# Reading a Nanobody Interface One Replacement at a Time: Variants Against a Tail Assembly Chaperone

The target is a tail assembly chaperone from Nymbaxtervirinae; the sequence shown may be one domain of it.

Target sequence: MSDREFRAQLVHETTRLQPVALQIVDSVHSSGDDAGARFLDAVAEAEEVGGPMWRTSLLMVLAALVPQDRSIHSLIAWAQEDAA

Starting nanobody sequence: QVQLQESGGGLVQAGGSLRLSCAASGQTSSIISVGWFRQAPGKEREFVALIYSDIDLTYYADSVQGRFTISRDNAETTVYLQMNSLKPEDTAVYYCAAAPRYASVRESQYDYWGQGTQVTVSS

Backbone model:
């Protein structure tokens, strides 16, 4: 795949994956009994609709959703709670 | 609970336009996603378009991109689907659907459904 073809495909896939990325973000922040199932369903949809580079494209969309005006410590505070 | 009612369907010649409405009632402040789906005879129901209540993002199936526009009114209780340059293959029953979360293109991701409105595009 040429560099130009790679970038064009990446733009196409990231555009298609925007609703899936929002669904993933919502599932991670929700506390309902079905949140895990909704997360896995969204990942399955990304594979079906995203195209041949869907993993890379999804990671790029999710990274782009991270607010640039927040510290890393603030962004990962939810993950640093004790597992006790 | 949320109730949805579609309107605006009908018969139109190819190349024509229609505007569908989806009026929501009940606990409408909980709605995050509104989508349009359609089902032609003998086919599975397919995604058409979606809009979110809290961000300015719309998304369309490839088959309708550039011809259909989803929008909502200022009160955010009615969602519209403007259908331009209609083709015979757009003939279907059109359903609006809503969810209290960010949903995507799968019908299983939507909780509330209207009864549907028929759109028939003659050649």
């Amino acid at each position: 795949m040429s560099d130009r073809e790679f970038r064009a495909q990446l733009v196409h896939e990231t555009t298609r994956l925007q609703p899936v990325a929002l669904q993933i973000v919502d599932s991670v922040h929700s506390s309902g009994d079905d949140a895990g199932a909704r997360f896995l369903d969204a990942v399955a949809e990304a594979e079906e609709v995203g195209g041949p580079m869907w993993r890379t494209s999804l990671l790029m969309v999710l990274a782009a959703l991270v607010p640039q005006d927040r510290s890393i410590h603030s962004l990962i505070a939810w993950a640093q709670e004790d597992a006790a | 609970q949320v109730q949805l009612q579609e309107s605006g369907g009908g018969l139109v010649q190819a190349g024509g336009s229609l505007r569908l409405s989806c009026a929501a009632s009940g606990q409408t402040s909980s709605i995050i996603s509104v989508g349009w789906f359609r089902q032609a005879p003998g086919k599975e129901r397919e995604f058409v378009a979606l809009i979110y209540s809290d961000i300015d993002l719309t998304y369309y199936a490839d088959s309708v991109q550039g011809r259909f526009t989803i929008s909502r009114d200022n009160a955010e209780t009615t969602v519209y689907l403007q259908m331009n340059s209609l083709k015979p293959e757009d003939t279907a029953v059109y359903y609006c659907a809503a969810a209290p979360r960010y949903a995507s293109v799968r019908e299983s991701q939507y909780d509330y459904w209207g009864q549907g409105t028929q759109v028939t595009v003659s050649s």

Every structure and every binding effect described here is computed; none has been measured.

## 1. Y52W

Taken alone, the Y52W variant may well bind the target less tightly than the parent sequence, according to the prediction. Y52 is a binder residue in CDR2, the second of the nanobody's three binding loops (residues are numbered sequentially along each chain). The replacement exchanges one aromatic side chain for a larger one. Neither tyrosine nor tryptophan is placed against the target with any confidence, so there are no contacts to explain the drop. The parent sequence keeps Y52.

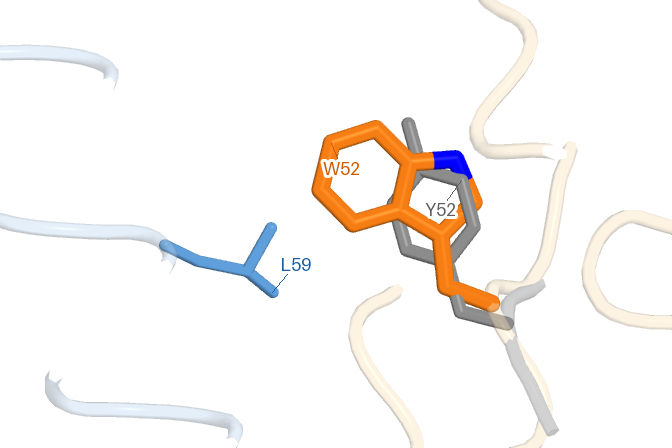
Close-up of Y52W, with the old binder laid onto the new pose: old side chain in gray, new one in orange, and target residue L59 in blue. Throughout, dashed lines are the polar contacts of just the one model drawn; the discussion ignores those that don't recur across predictions.

## 2. Y52L

In terms of predicted binding, Y52L is a step backward from the parent sequence. The same CDR2 position now trades its aromatic ring for a smaller, purely aliphatic side chain. Again the model offers no trustworthy placement for either residue, and the cause stays open. What can be said is that a larger aromatic and a smaller greasy side chain both rank below tyrosine here. Y52 remains.

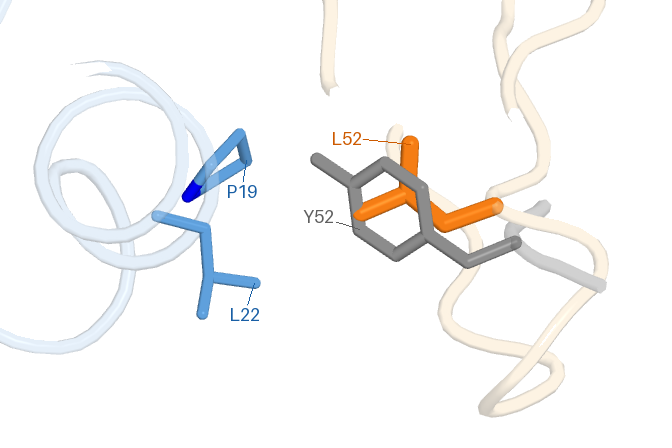
Close-up of Y52L, with target residues P19 and L22 drawn.

## 3. R106Q

Binding to the target is what is examined for the R106Q variant, and the predicted result is a loss relative to the parent sequence. R106 sits in CDR3, the third binding loop. Glutamine is shorter than arginine and carries no charge, so the replacement removes a positive charge from the loop. With no dependable pose before or after, it cannot be shown which target residues feel that change. R106 stays.

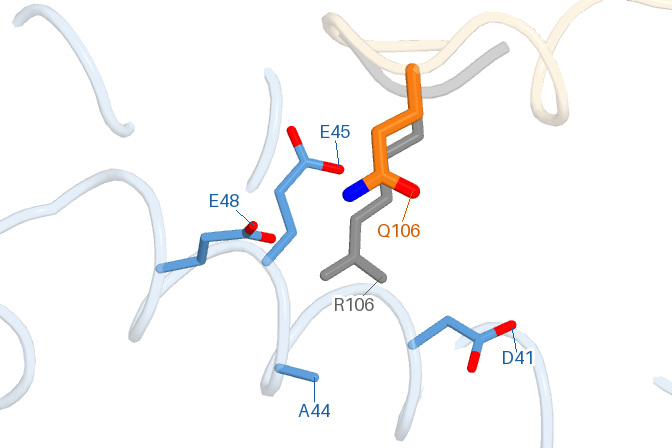
Close-up of R106Q, with target residues D41, A44, E45 and E48 drawn.

## 4. V105T

With V105T, predicted binding improves. V105 is the CDR3 neighbor of R106, and in the parent sequence its position against the target is uncertain. As threonine, the residue is placed with more confidence and makes two kinds of hydrogen bond to the target's E45, one from its backbone and one from its side chain. A likely reason for the gain is that threonine has a hydroxyl group, which valine lacks, to offer to a charged, polar partner. V105T is carried forward, and the parent sequence now has T105.

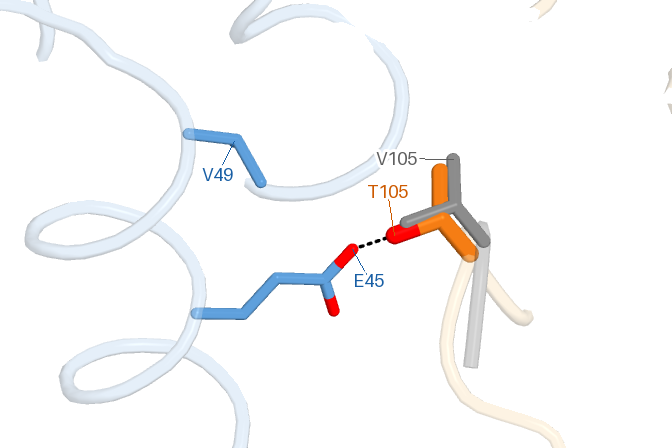
Close-up of V105T, with target residues E45 and V49 drawn.

## 5. S104T

Taken alone, the S104T variant may well bind the target much less tightly than the parent sequence, by prediction. S104, also in CDR3, rests against the target's P19 and hydrogen-bonds to E45. With threonine, the model no longer finds a reliable pose, and both contacts go with it. Threonine keeps a hydroxyl group and adds only a methyl, so simple chemistry does not account for so large a drop. S104 is retained.

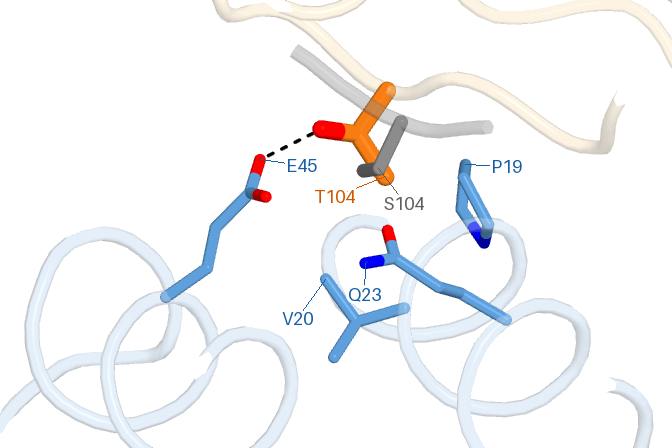
Close-up of S104T, with target residues P19, V20, Q23 and E45 drawn.

## 6. Y52N

In terms of predicted binding, Y52N is a large step backward from the parent sequence. In the current parent, Y52 has a visible role: it lies against the target's L22. Asparagine is small and polar, and its placement at the interface is not dependable. The probable reason is that a polar side chain makes a poor partner for a leucine. Y52 stays in place.

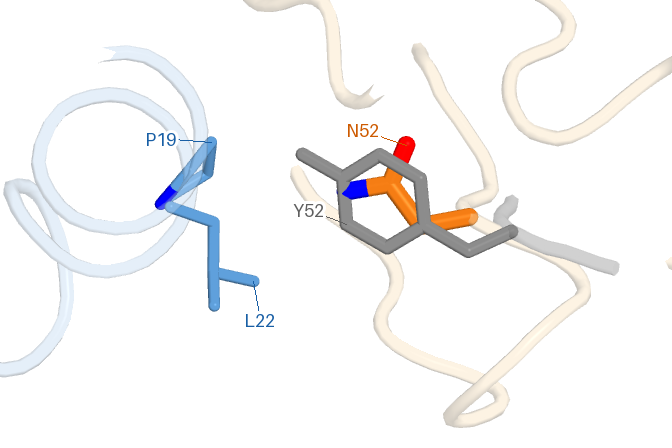
Close-up of Y52N, with target residues P19 and L22 drawn.

## 7. S104N

Binding to the target is what is examined for the S104N variant, and the predicted result is a heavy loss relative to the parent sequence. Serine's contacts are those already met, with P19 and E45 on the target. Asparagine can also form hydrogen bonds, yet neither contact is confidently recovered. As with threonine, the contacts show what disappears but not why. S104 is kept.

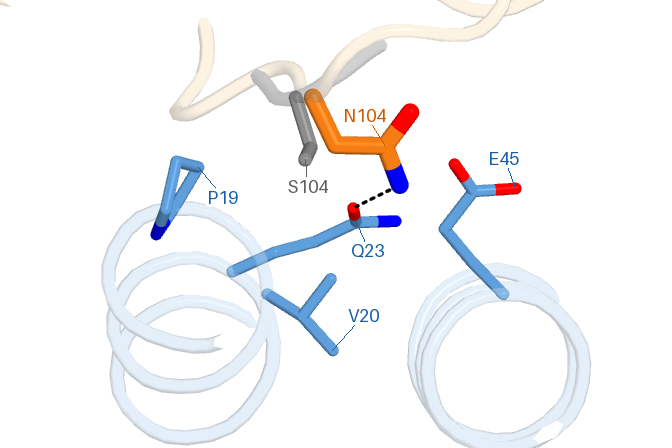
Close-up of S104N, with target residues P19, V20, Q23 and E45 drawn.

## 8. Y102H

With Y102H, predicted binding holds steady. Y102, in CDR3, touches the target's L22 and D26. Histidine keeps both of those contacts and adds hydrogen bonds to D26 from its backbone and its side chain. The extra bonds bring no predicted advantage, perhaps because histidine gives up some of tyrosine's aromatic surface in exchange. With no gain to justify the change, the parent sequence keeps Y102.

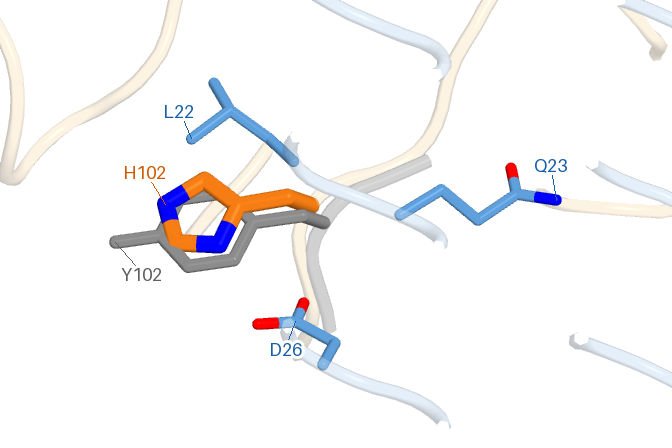
Close-up of Y102H, with target residues L22, Q23 and D26 drawn.

## 9. Y59F

Taken alone, the Y59F variant may well bind the target about as tightly as the parent sequence, as modelled. Y59, in CDR2, lies against the target's R16 and P19, and phenylalanine does the same. The only difference between the two side chains is tyrosine's hydroxyl group, which makes no hydrogen bond to the target in this parent, so its removal plausibly costs little. Elsewhere, the binder's R106 loses its contact with A44. Y59 stays.

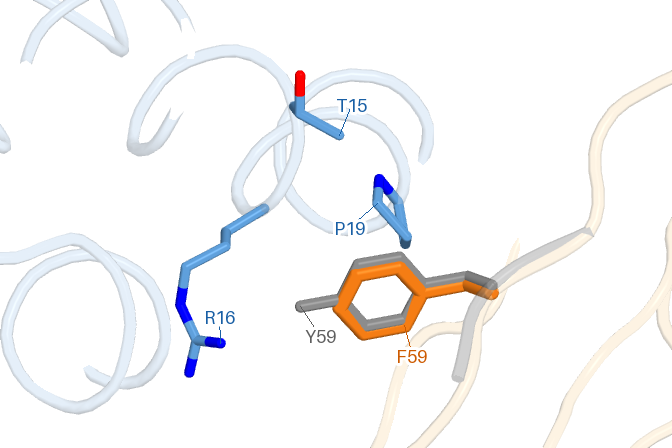
Close-up of Y59F, with target residues T15, R16 and P19 drawn.

## 10. Y102E

In terms of predicted binding, Y102E is a large step backward from the parent sequence. Tyrosine's contacts with L22 and D26 are both lost, and the glutamate has no trustworthy pose. The likely problem is charge: a negative side chain is brought toward the target's negative D26, and it is also a poor match for L22. Y102 is retained.

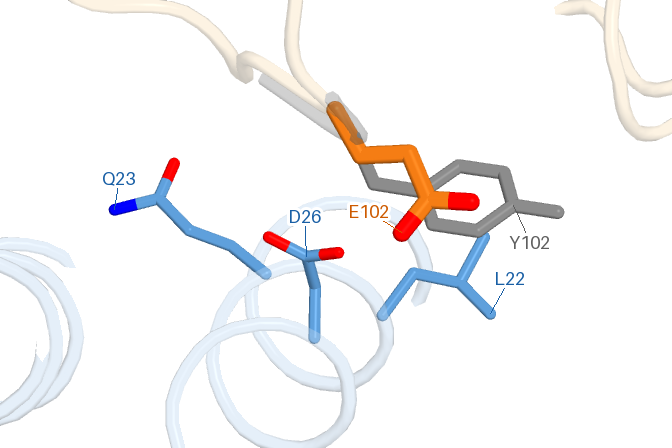
Close-up of Y102E, with target residues L22, Q23 and D26 drawn.

## 11. Q109R

Binding to the target is what is examined for the Q109R variant, and the predicted result is a severe loss relative to the parent sequence. Q109, late in CDR3, hydrogen-bonds to three target residues, Q23, D41 and E45, and also rests on Q23. None of this survives with confidence in the variant. Arginine's positive charge might be expected to please D41 and E45, so attraction alone is evidently not enough; its greater length may not suit the site. Q109 remains.

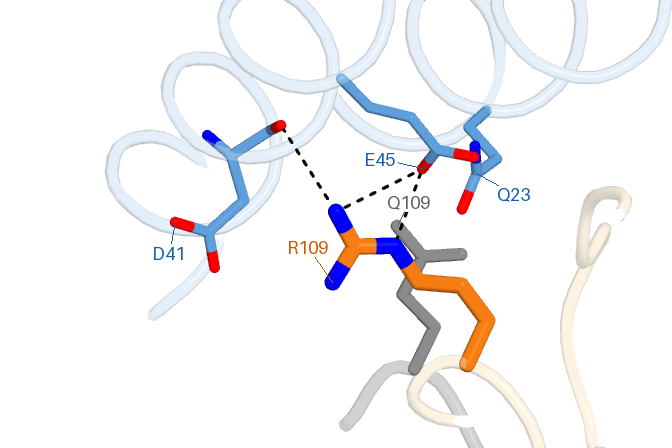
Close-up of Q109R, with target residues Q23, D41 and E45 drawn.

## 12. S104Y

With S104Y, predicted binding improves greatly. Serine touches P19 and hydrogen-bonds to E45. Tyrosine spreads over R16, P19, V20 and E45, and its side chain hydrogen-bonds to the backbone of R16. Nearby, the binder's Y59 gains a hydrogen bond and packing with Q18 but leaves R16, while L57 loses Q18 and R101 loses R38. The gain probably reflects a large aromatic surface joined to a polar hydroxyl group. S104Y is carried forward, and the parent sequence now has Y104 and T105.

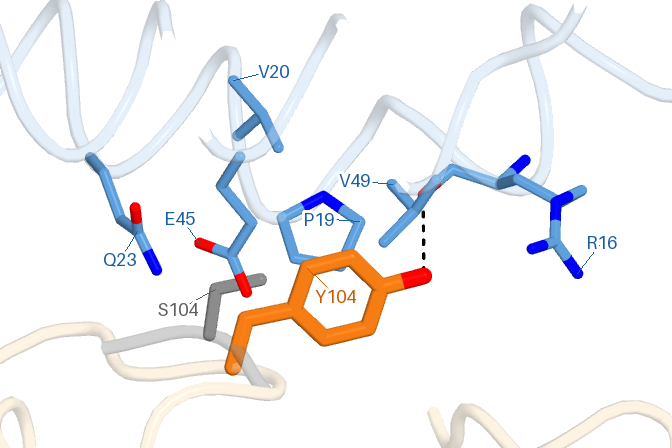
Close-up of S104Y, with target residues R16, P19, V20, Q23, E45 and V49 drawn.

## 13. Y104I

Taken alone, the Y104I variant may well bind the target far less tightly than the parent sequence, by prediction. The packing on R16, P19, V20 and E45 and the hydrogen bond to R16's backbone are no longer seen in any reliable pose. Isoleucine is greasy but has neither ring nor hydroxyl group, which suggests that hydrophobicity alone cannot fill this role. Y104 stays.

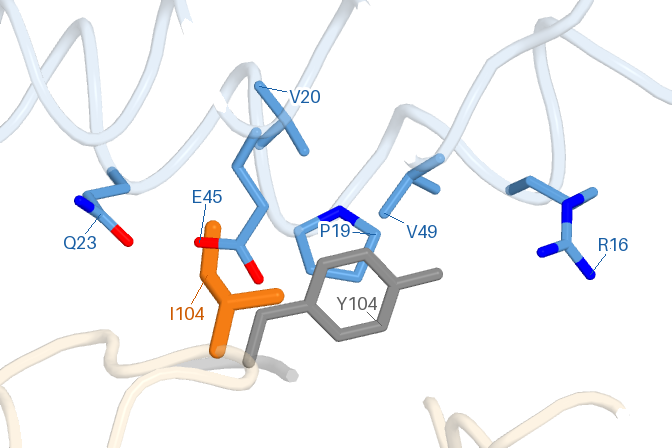
Close-up of Y104I, with target residues R16, P19, V20, Q23, E45 and V49 drawn.

## 14. R106N

In terms of predicted binding, R106N is a large step backward from the parent sequence. In this parent, R106 forms salt bridges with the target's D41 and E48 and packs against D41, A44 and E45. Asparagine is short and neutral, so it cannot form a salt bridge, and its pose is uncertain. Loss of the positive charge is the likely reason, and it would also fit the earlier drop with glutamine. R106 is kept.

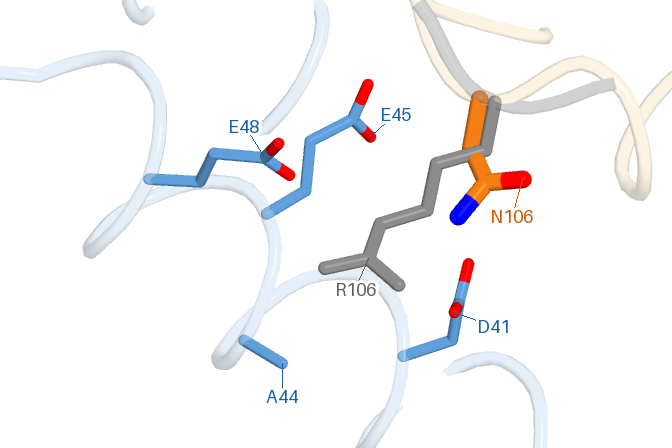
Close-up of R106N, with the variant laid onto the earlier design's pose and target residues D41, A44, E45 and E48 drawn.

## 15. R101W

Binding to the target is what is examined for the R101W variant, and the predicted result is a loss relative to the parent sequence. R101, early in CDR3, makes only marginal contact with the target's D26 and R38. Tryptophan packs more firmly on R38, but the binder's R106 loses its contact with A44. The replacement also removes a positive charge from the neighborhood of D26, which may contribute. R101 remains.

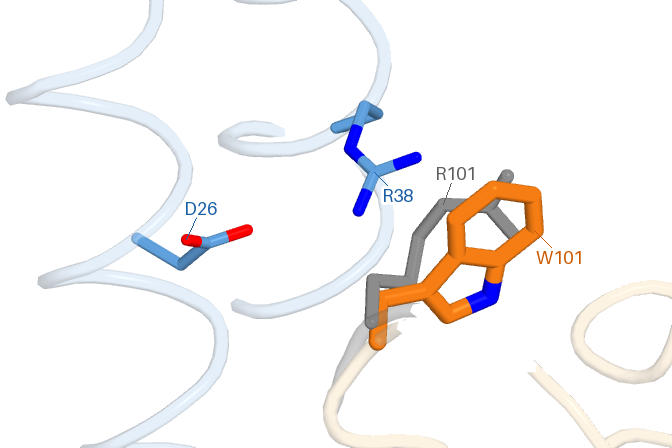
Close-up of R101W, with target residues D26 and R38 drawn.

## 16. Y104R

With Y104R, predicted binding weakens greatly. The tyrosine's contacts with R16, P19, V20 and E45 again vanish along with a dependable pose. Arginine is long enough to reach across a surface, but it has no aromatic ring, and it brings a positive charge to a site that includes the target's own R16. That mismatch is a plausible reason. Y104 stays.

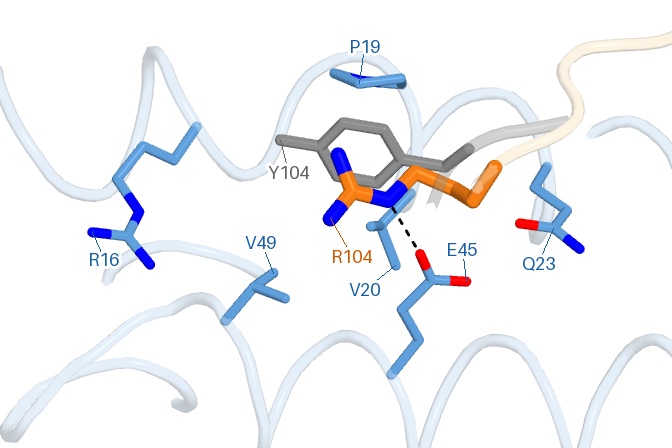
Close-up of Y104R, with target residues R16, P19, V20, Q23, E45 and V49 drawn.

## 17. Y59M

Taken alone, the Y59M variant may well bind the target more tightly than the parent sequence, as modelled. Y59 now hydrogen-bonds to Q18 and packs on Q18 and P19. Methionine gives up the hydrogen bond and rests on R16 and P19, while the binder's L57 moves into contact with Q18 and P19. Methionine's flexible, nonpolar side chain may simply sit better beside P19. Y59M is carried forward, and the parent sequence now has M59, Y104 and T105.

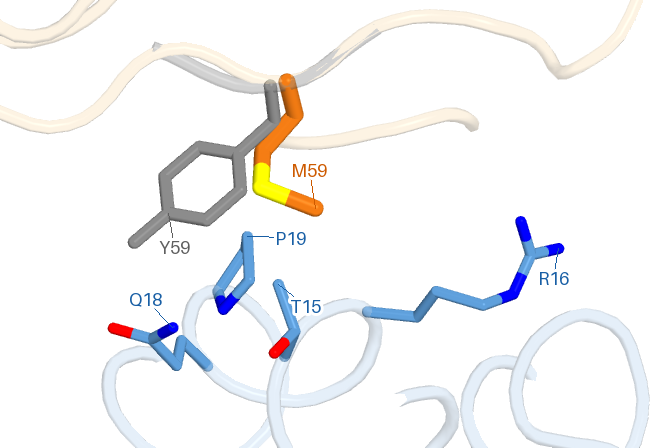
Close-up of Y59M, with target residues T15, R16, Q18 and P19 drawn.

## 18. Q109R

In terms of predicted binding, Q109R is a large step backward from the parent sequence. This replacement has been met before, but the parent has since gained Y104 and M59. Q109 still hydrogen-bonds to Q23, D41 and E45, and arginine again yields no reliable pose. The preference for glutamine therefore holds in both settings, probably because its size and neutral polarity suit this cluster. Q109 is retained.

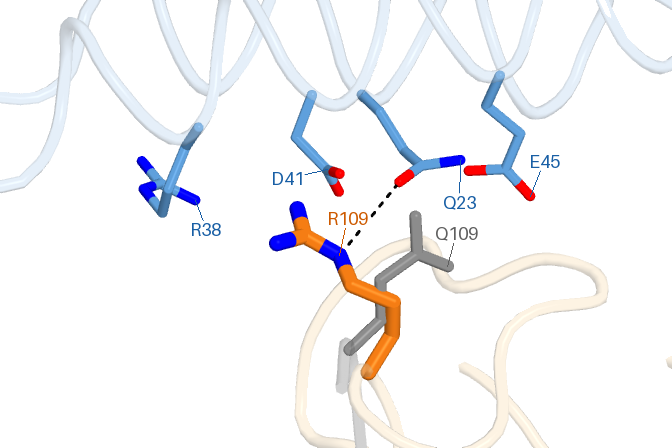
Close-up of Q109R, with target residues Q23, R38, D41 and E45 drawn.

## 19. L57K

Binding to the target is what is examined for the L57K variant, and the predicted result is a loss relative to the parent sequence. L57, in CDR2, packs on Q18 and P19. Lysine keeps those contacts and adds a hydrogen bond to Q18, but three others disappear: the binder's L50 with P19, I55 with L22, and the backbone hydrogen bond from Y102 to Q23. A charged side chain is probably unwelcome in this largely nonpolar patch. L57 stays.

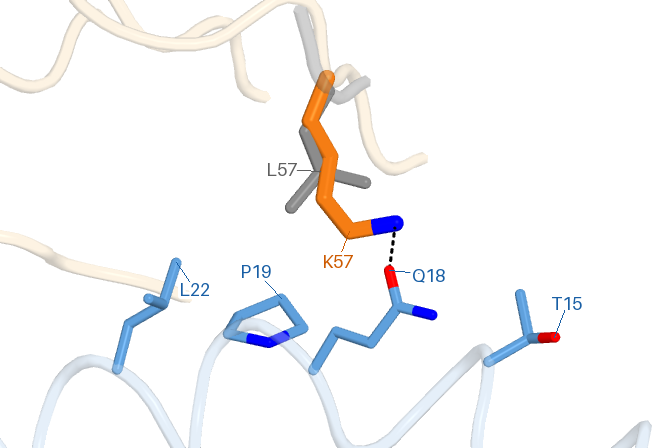
Close-up of L57K, with target residues T15, Q18, P19 and L22 drawn.

## The best design and what this target wants

The best design combines V105T, S104Y and Y59M, and it is predicted to bind far better than the starting sequence. Its modelled interface carries moderate confidence.

Final nanobody sequence: QVQLQESGGGLVQAGGSLRLSCAASGQTSSIISVGWFRQAPGKEREFVALIYSDIDLTMYADSVQGRFTISRDNAETTVYLQMNSLKPEDTAVYYCAAAPRYAYTRESQYDYWGQGTQVTVSS

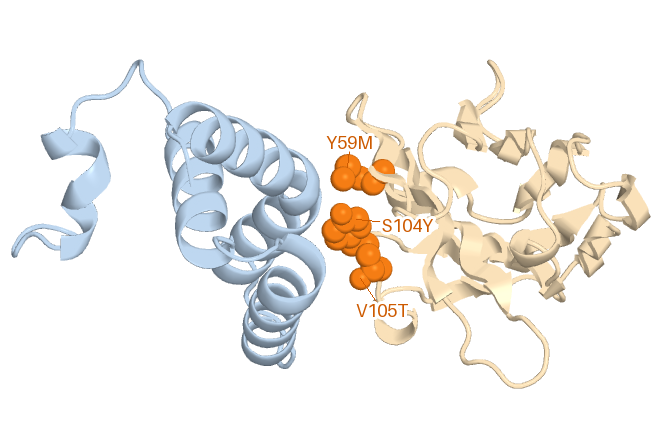
The whole final complex, with the target in pale blue, the binder in pale orange, and the side chains that differ from the start as orange spheres.

The predictions favor a binder that meets two kinds of surface. The first is the nonpolar patch around the target's P19 and L22, covered mainly by CDR2. Position 52 favors tyrosine over tryptophan, leucine and asparagine. Position 57 favors leucine over lysine, even though lysine gains a hydrogen bond. Position 59 favors methionine over tyrosine; phenylalanine only matched tyrosine, and in an earlier parent. L50 and I55 also touch this patch, and D62 forms a salt bridge with R16, but none of the three was varied.

The second surface is the acidic stretch containing D41, E45 and E48, met by CDR3. Position 106 favors arginine, whose charge both neutral replacements lack. Position 105 favors threonine over valine, the only comparison made there. Position 109 favors glutamine, and arginine failed there in two different parents, so positive charge near these acids helps only in the right place.

Between the two surfaces, position 104 favors tyrosine, with its ring and hydroxyl group, over serine, threonine, asparagine, isoleucine and arginine. Position 102 accepts tyrosine or histidine, but not glutamate near D26. Position 101 favors arginine over tryptophan, for reasons that remain unclear.

What to avoid, then, is charge in the nonpolar patch, negative charge near D26, and the loss of the arginine at 106. An added hydrogen bond is also no guarantee of tighter predicted binding, as Y102H and L57K both show.